Side-chain changes in a minibinder against a DUF2948 domain-containing protein

A lone tryptophan is the only aromatic residue at this site on the target, a DUF2948 domain-containing protein from Alphaproteobacteria. The site also takes in an acidic strand and loop, and a short helix rich in leucine and alanine.

Target sequence: MARRIYAVDTENALVVAALLQDSIIRLSDIRHLPKSRQLVVSGSRLDRSHKHPMRQNFLLRVFDVERVRGRGFEKHGYGVLLAMELGDDDRELWCRFAGGGDLCVSIAALRLQLSDHDQPWLAKALPSHEAST

Starting binder, 80 residues: DDIENDKEIDKKIVKKFLKKVQKAIDNLSKYVKKYGLDKDIVVRIITLLGRKMIRKLKKSGNEDDVEAFQKFLKKLLSIL

All structures and outcomes here reflect a computed view of the interface, with nothing measured in a lab.

At the start, binder helix 1 lay against the target's N-terminal region, including I5, E11 and N12. Helix 2 crossed target L14, A18 and L19, then presented basic side chains to target E85, D88 and D90. Each variant was made from the running best and compared with it, and its substitutions were carried forward only where stated.

1. When the binder took on R44A, its predicted engagement with the target was severely impaired. In helix 2, R44 had rested against target A18 and hydrogen-bonded to Q21. With alanine there, the binder could not be placed reliably. As this was the only substitution, the arginine's reach and polar tip probably helped to fix the whole pose.

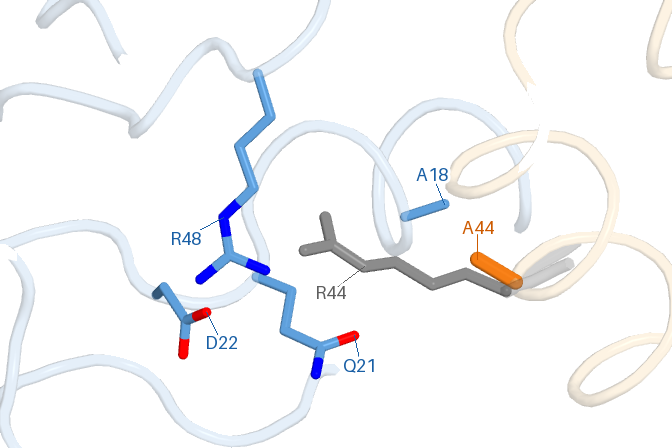
R44A laid onto the earlier pose near target A18, Q21, D22 and R48, with the old side chain gray, the new one orange and target residues blue. Here and below, any dashes link polar atoms that lie close in one sampled model; the text goes by what most predictions agree on, which may be fewer bonds.

2. The K34E/I45A variant was predicted to bind about as well as the running best. In helix 1, K34 had no lasting partner, and glutamate only grazed target M1 and R3. In helix 2, I45 had brushed target L14, V15 and A18, while alanine reached just A18. Binder K52 gained a hydrogen bond to the backbone of target G87. Both substituted positions seemed marginal in this pose, and the starting design stayed.

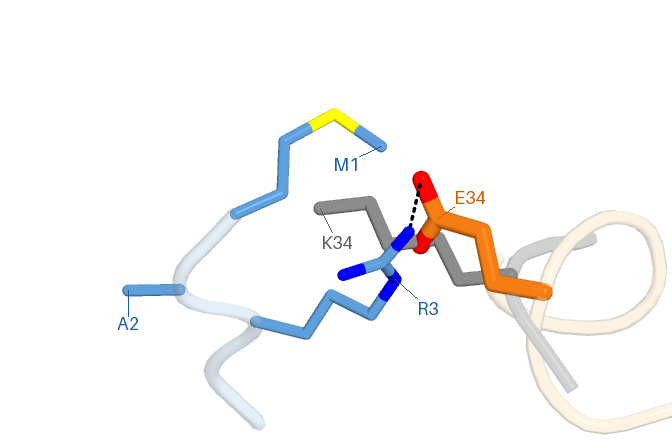
K34E beside target M1, A2 and R3.

3. With K23R/L37Y/L49A installed, the design was modelled as a superior binder and became the running best. Helix 1 position 23 traded a salt bridge with target D9 for packing against E11, and loop position 37 stayed clear of the target. In helix 2, alanine at 49 only skimmed target L14, while binder L48 moved from L14 to target A17. Binder Y35 also met target R3. Less bulk at 49 may have let helix 2 settle differently, but no substitution was tested alone.

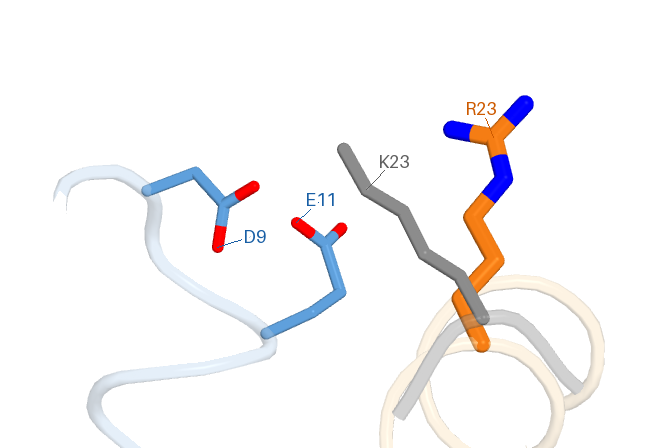
K23R with target D9 and E11.

4. For predicted binding, I41Y/R44L/K59R was very harmful, leaving no dependable pose. Along helix 2, I41 had touched target A18, and K59 had paired with target D88. R44 by now had a hydrogen bond to the target's A18 backbone and a salt bridge with D22, neither of which a leucine side chain can make. That loss is a plausible cause given variant 1, though the bulky tyrosine could also have interfered.

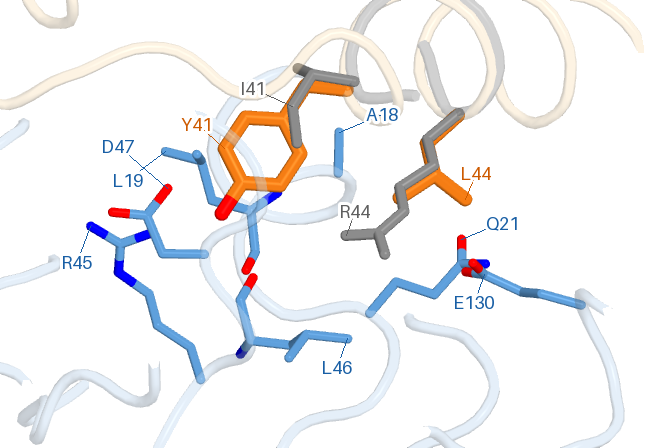
R44L and I41Y laid onto the earlier pose, near target A18, L19 and Q21.

5. Set against the running best, L48V/K59Q came out far worse in the prediction. In helix 2, valine at 48 kept target A17 but exchanged E85 for L14, and glutamine at 59 reduced the salt bridge with target D88 to a hydrogen bond. Binder K52 and R55 also lost contacts with D88. A looser hold on the acidic stretch may have outweighed gains such as a salt bridge from binder R23 to target E11.

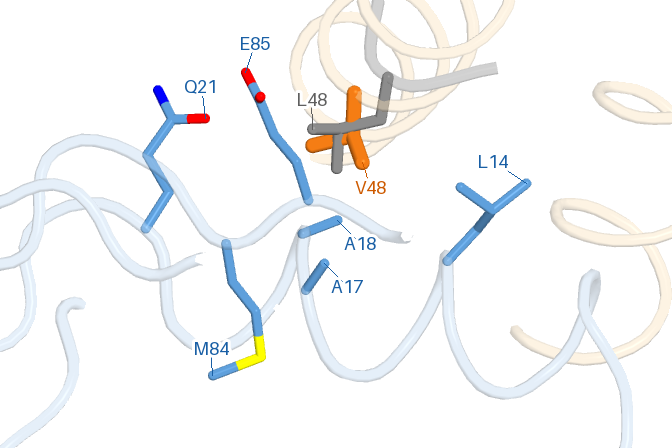
L48V among target L14, A17, A18 and E85.

6. When Y31F went into the binder, predicted affinity fell. The helix 1 tyrosine had lain against target I5, and phenylalanine touched R3, R4 and L19 as well, so the wider packing does not explain the drop. The hydroxyl had bonded to target D116 in the starting design, which hints that a polar tip suited this position.

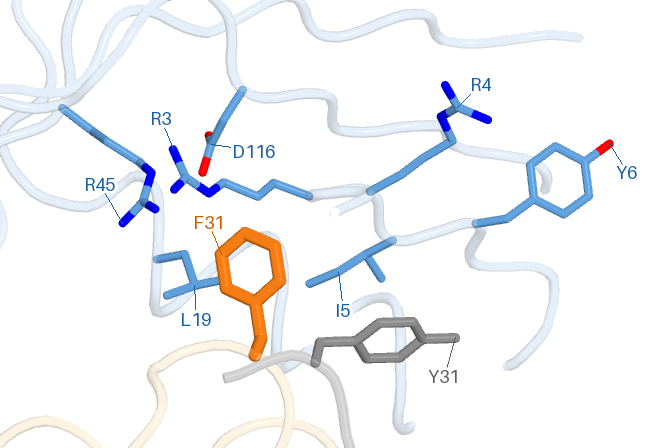
Y31F with target R3, R4, I5, L19 and D116.

7. Once the binder took on Y37L, its predicted engagement was enhanced, and this return to the original loop residue was carried forward. Neither side chain held a steady contact with the target, so the effect was presumably indirect. Binder I41 regained target L19, while binder R55 let go of target D88. The result suggests that variant 3 had improved in spite of its tyrosine.

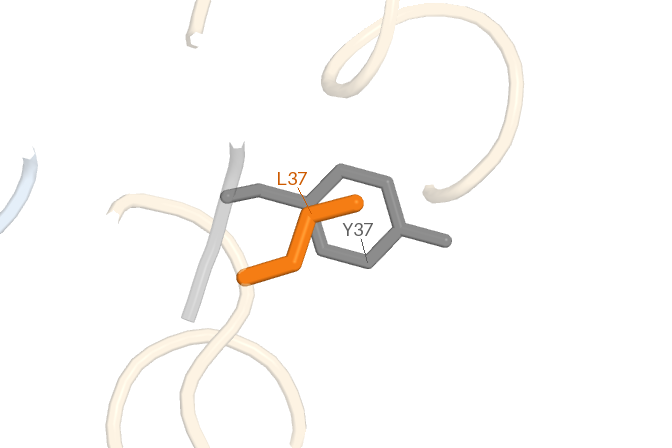
Y37L, with no target residue close enough to be drawn.

8. The D38P variant bound less well, according to the prediction. The loop aspartate had only brushed target R48, whereas proline sat against target S49. Binder Y31 picked up target L19 and D116, and binder L48 reached target E85, but binder I41 lost L19. Proline restricts the backbone, and the stiffer loop may have fitted this particular pose poorly.

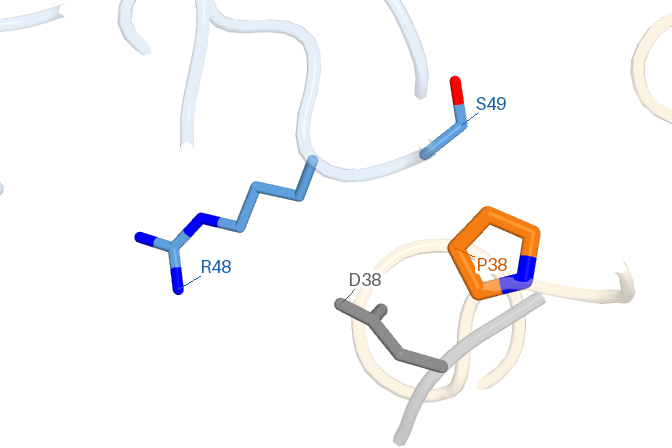
D38P next to target R48 and S49.

9. With Y31F installed again, now alongside L37, the design was modelled as an inferior binder. Phenylalanine kept the backbone hydrogen bond to target R3 and the contact with I5, and added packing against R3 and L19. Binder R55 recovered its salt bridge with target D88. Once more the contacts offered no clear reason, but the repeat supported a preference for tyrosine.

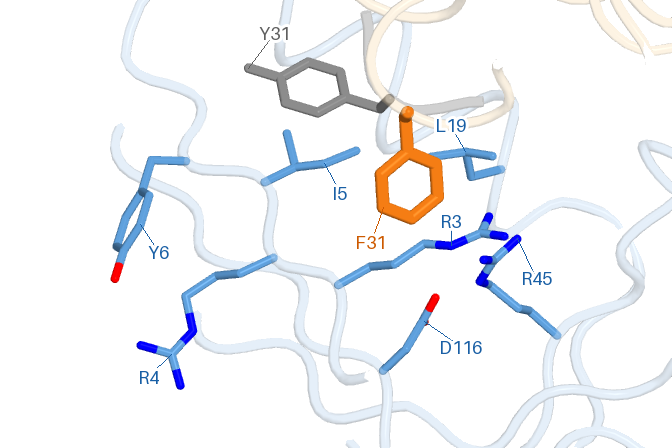
Y31F among target R3, I5, L19 and D116.

10. For computed binding, R44M/A49K was highly damaging, and no trustworthy pose emerged. Methionine has much of arginine's length but cannot replace its bonds to target D22 and the A18 backbone. Lysine at 49, further along helix 2, would bring a charge close to the hydrophobic target L14. Either substitution could have been responsible.

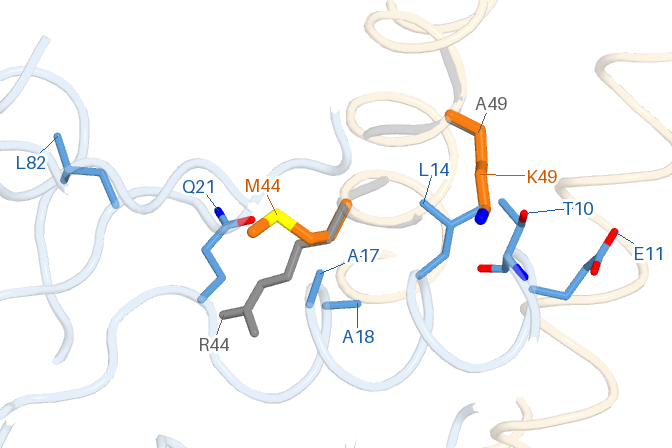
R44M and A49K laid onto the earlier pose, near target E11, L14, A18 and Q21.

11. Compared with the running best, L28V/R51E was predicted to be much worse. The shorter valine in helix 1 held target V15 but lost L19. In helix 2, glutamate at 51 turned a salt bridge with target E85 into a close pairing of negative charges, and binder D40 lost its salt bridge with target R48. Repulsion and thinner packing probably both contributed.

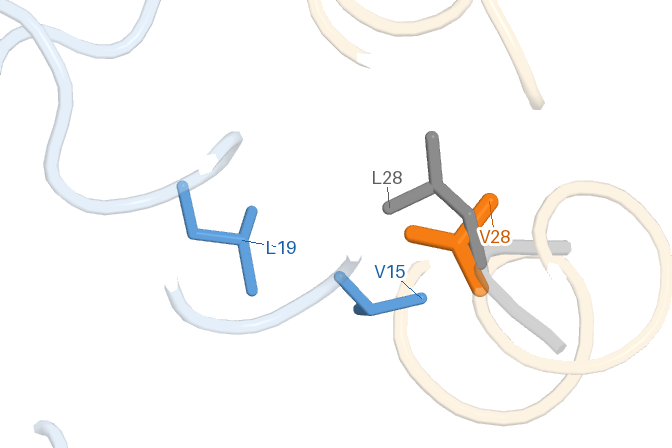
L28V with target V15 and L19.

12. Putting D38L/R44Q into the binder lowered its expected affinity. Leucine in the loop found no steady partner. Glutamine at 44 still lay against target A18 and Q21 and hydrogen-bonded to Q21, but the links to D22 and the A18 backbone were gone. Its polar amide may explain why a pose survived here, unlike in the variants carrying alanine, leucine or methionine at 44.

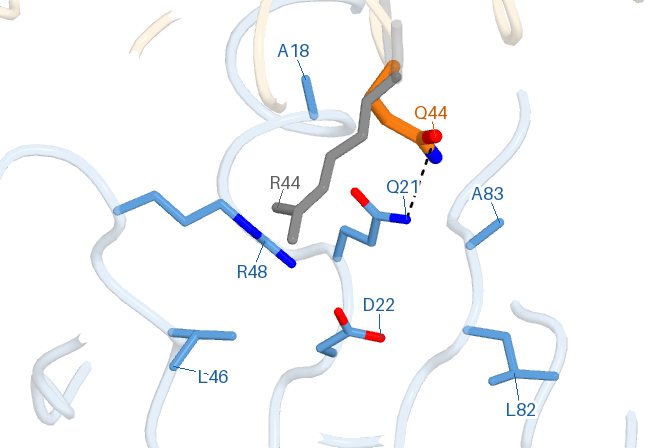
R44Q near target A18, Q21, D22 and R48.

13. When the binder took on A24S/D38P, its modelled engagement improved, giving a new running best with a shifted pose. In helix 1, A24 had hardly reached target E11 and V15, whereas serine hydrogen-bonded to E11. Binder N27 switched from target N12 to E11, and binder Y31 gained a hydrogen bond to target D9. Proline again met target S49. Since D38P alone had hurt, the serine probably drove the gain, by itself or together with the stiffer loop.

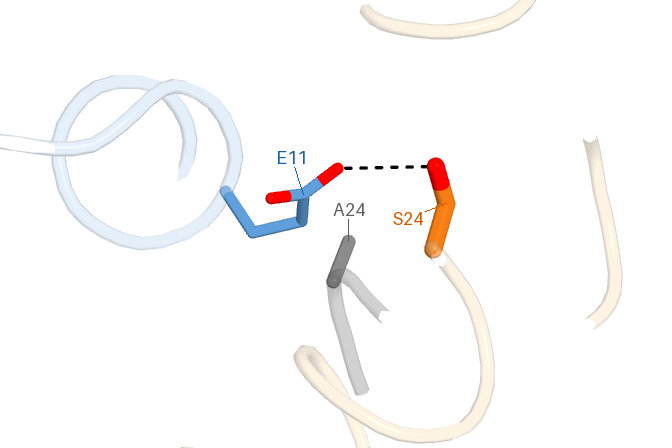
A24S and target E11, with the old binder laid onto the new pose.

14. The R23K/Y31F/A49L variant was predicted to bind far worse and had no reliable placement. Binder R23 had already left the interface, but Y31 had been lying across target D9, E11 and N12, and phenylalanine lacks a hydroxyl to offer D9. Leucine at 49 also restored bulk beside target L14. Those two substitutions seem the likelier causes, though they were not separated.

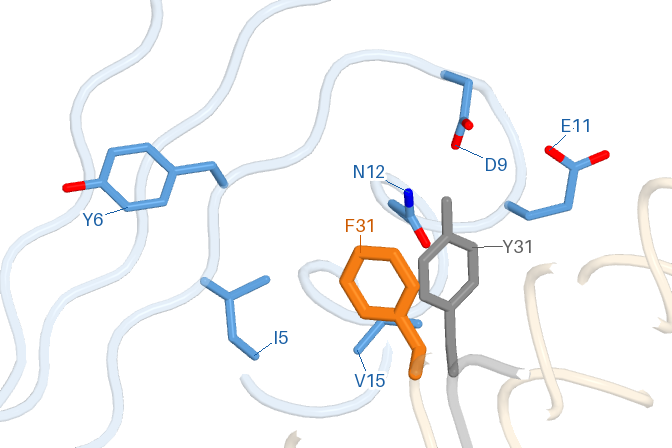
Y31F with target D9, E11 and N12.

15. With L37F/D40T/L48E installed, the design was computed to be a much poorer binder, its pose uncertain. In the shifted pose, loop residue L37 had reached target V15, while D40 in helix 2 only grazed target R48. Binder L48 had nestled against target A17, A18 and E85. A glutamate there would face two alanines and a like charge, a likely mismatch, although the other substitutions may have added to it.

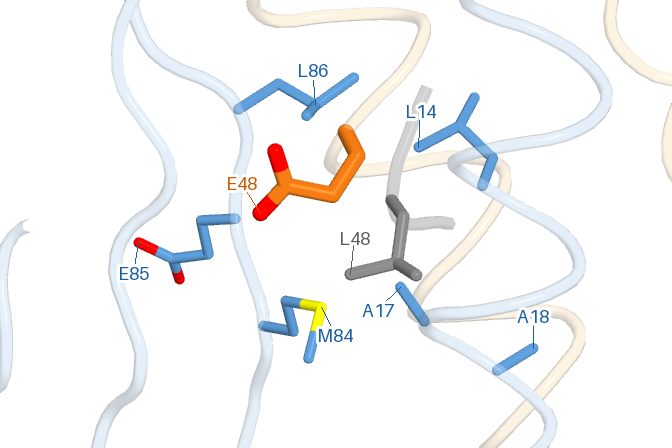
L48E among target L14, A17, A18 and E85.

16. For predicted binding, N27H/L48Y/R55H was strongly detrimental, and the binder found no convincing position. Binder N27 had hydrogen-bonded to target E11. Binder R55 had paired with target E85, bonded to the L86 backbone and leaned on the tryptophan, W94. Histidine is shorter than arginine and mostly neutral, and tyrosine may have been too large for the spot over target A17 and A18, but the blame cannot be apportioned.

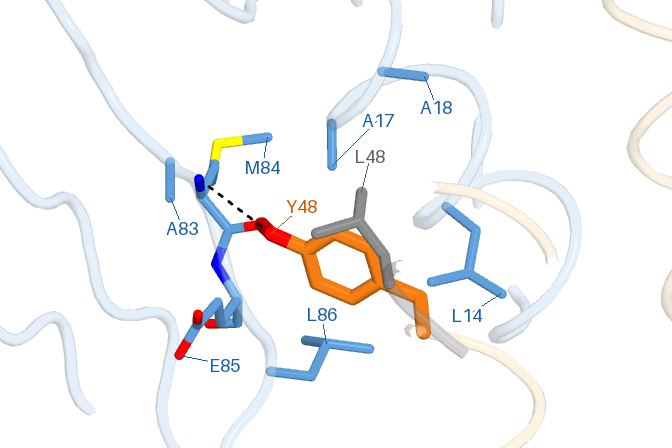
L48Y near target A17, A18, E85 and L86.

17. Relative to the running best, Y35Q/I45A was modelled as worse. In helix 1, Y35 had covered target I5, N12 and V15 and hydrogen-bonded to N12, whereas glutamine retained only the backbone bond to target R3. Alanine at 45 kept target L14 and V15 but lost A18, and binder Y31 left target D9. Both substitutions removed packing over the target helix, which probably accounts for the decline.

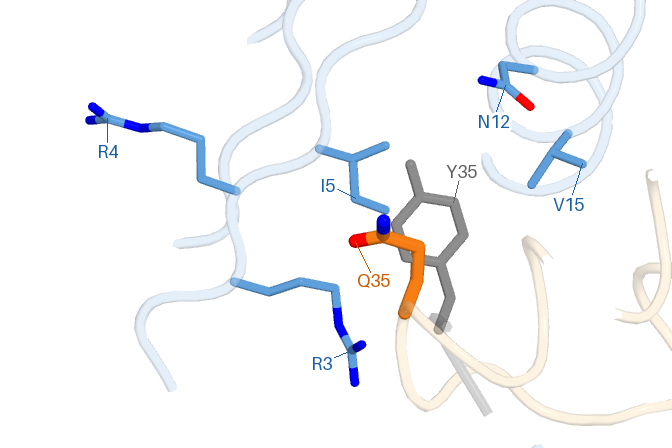
Y35Q with target R3, I5, N12 and V15.

18. When I45A went in alone, computed affinity dropped. Isoleucine had spanned target L14, V15 and A18, but alanine reached only V15, and binder Y31 again lost target D9. The same substitution had been tolerated alongside K34E in variant 2, when I45 made only glancing contact. The shift in pose had apparently made it part of the hydrophobic centre of the interface.

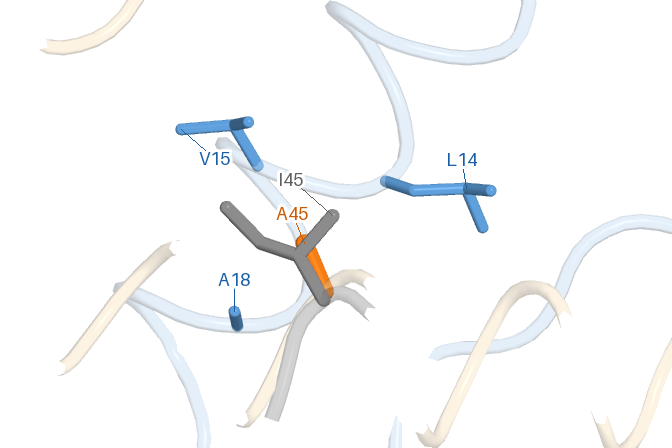
I45A beside target L14, V15 and A18.

19. After the binder took on N27R/Y35F/G36Y, its expected engagement was greatly impaired, and the pose moved. Arginine at 27 lay against target N12 instead of bonding to E11, phenylalanine at 35 lost steady contact altogether, and the loop tyrosine at 36 merely skimmed target S49. The hydrogen bonds from binder S24 and Y31 to target E11 and D9 also vanished. A new salt bridge from binder K20 to E11 apparently could not make up for that polar network.

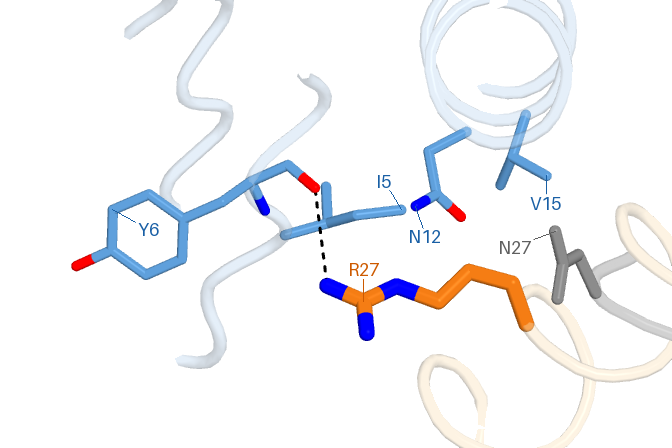
N27R near target I5, Y6, N12 and V15, with the old binder laid onto the new pose.

The best design overall was variant 13, which differed from the start by K23R/A24S/D38P/L49A. It was predicted to bind far better than the starting design, and its interface was modelled with confidence.

Final sequence: DDIENDKEIDKKIVKKFLKKVQRSIDNLSKYVKKYGLPKDIVVRIITLAGRKMIRKLKKSGNEDDVEAFQKFLKKLLSIL

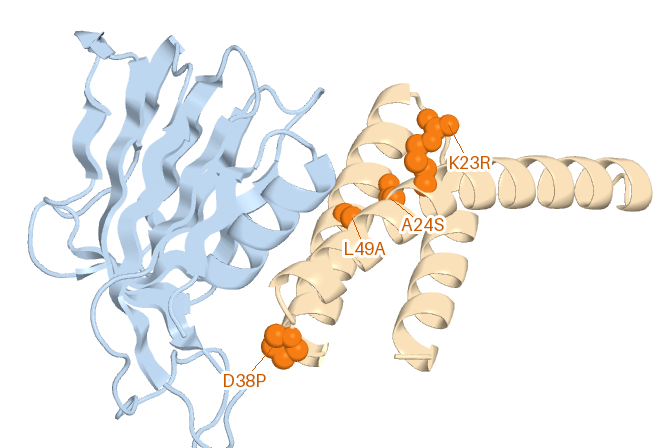
The whole final complex, with the target pale blue, the binder pale orange and the side chains that differ from the start as orange spheres.

For this target, the predictions favor an arginine at binder position 44, reaching target D22 and the A18 backbone. Every variant that replaced it fared worse. Around it they favor aliphatic side chains, I41, I45 and L48, over the target helix from L14 to L19. Further along helix 2, the basic R51, K52, R55 and K59 complement target E85, D88 and D90, though none was tested alone.

On helix 1, the predictions favor compact hydrogen-bonding residues at 24 and 27 facing target E11, and tyrosines at 31 and 35 that both pack and bond to target D9 and N12, respectively. Alanine at 49 and proline at 38 belong to the favored combination, but the alanine was never isolated and the proline was unfavorable without S24.

The substitutions to avoid, on these predictions, are phenylalanine at 31 and, in the final pose, alanine at 45. Variants with several substitutions also argue against acidic residues at 48 or 51 near target E85, a change of size at 48, and replacing the tyrosine at 35.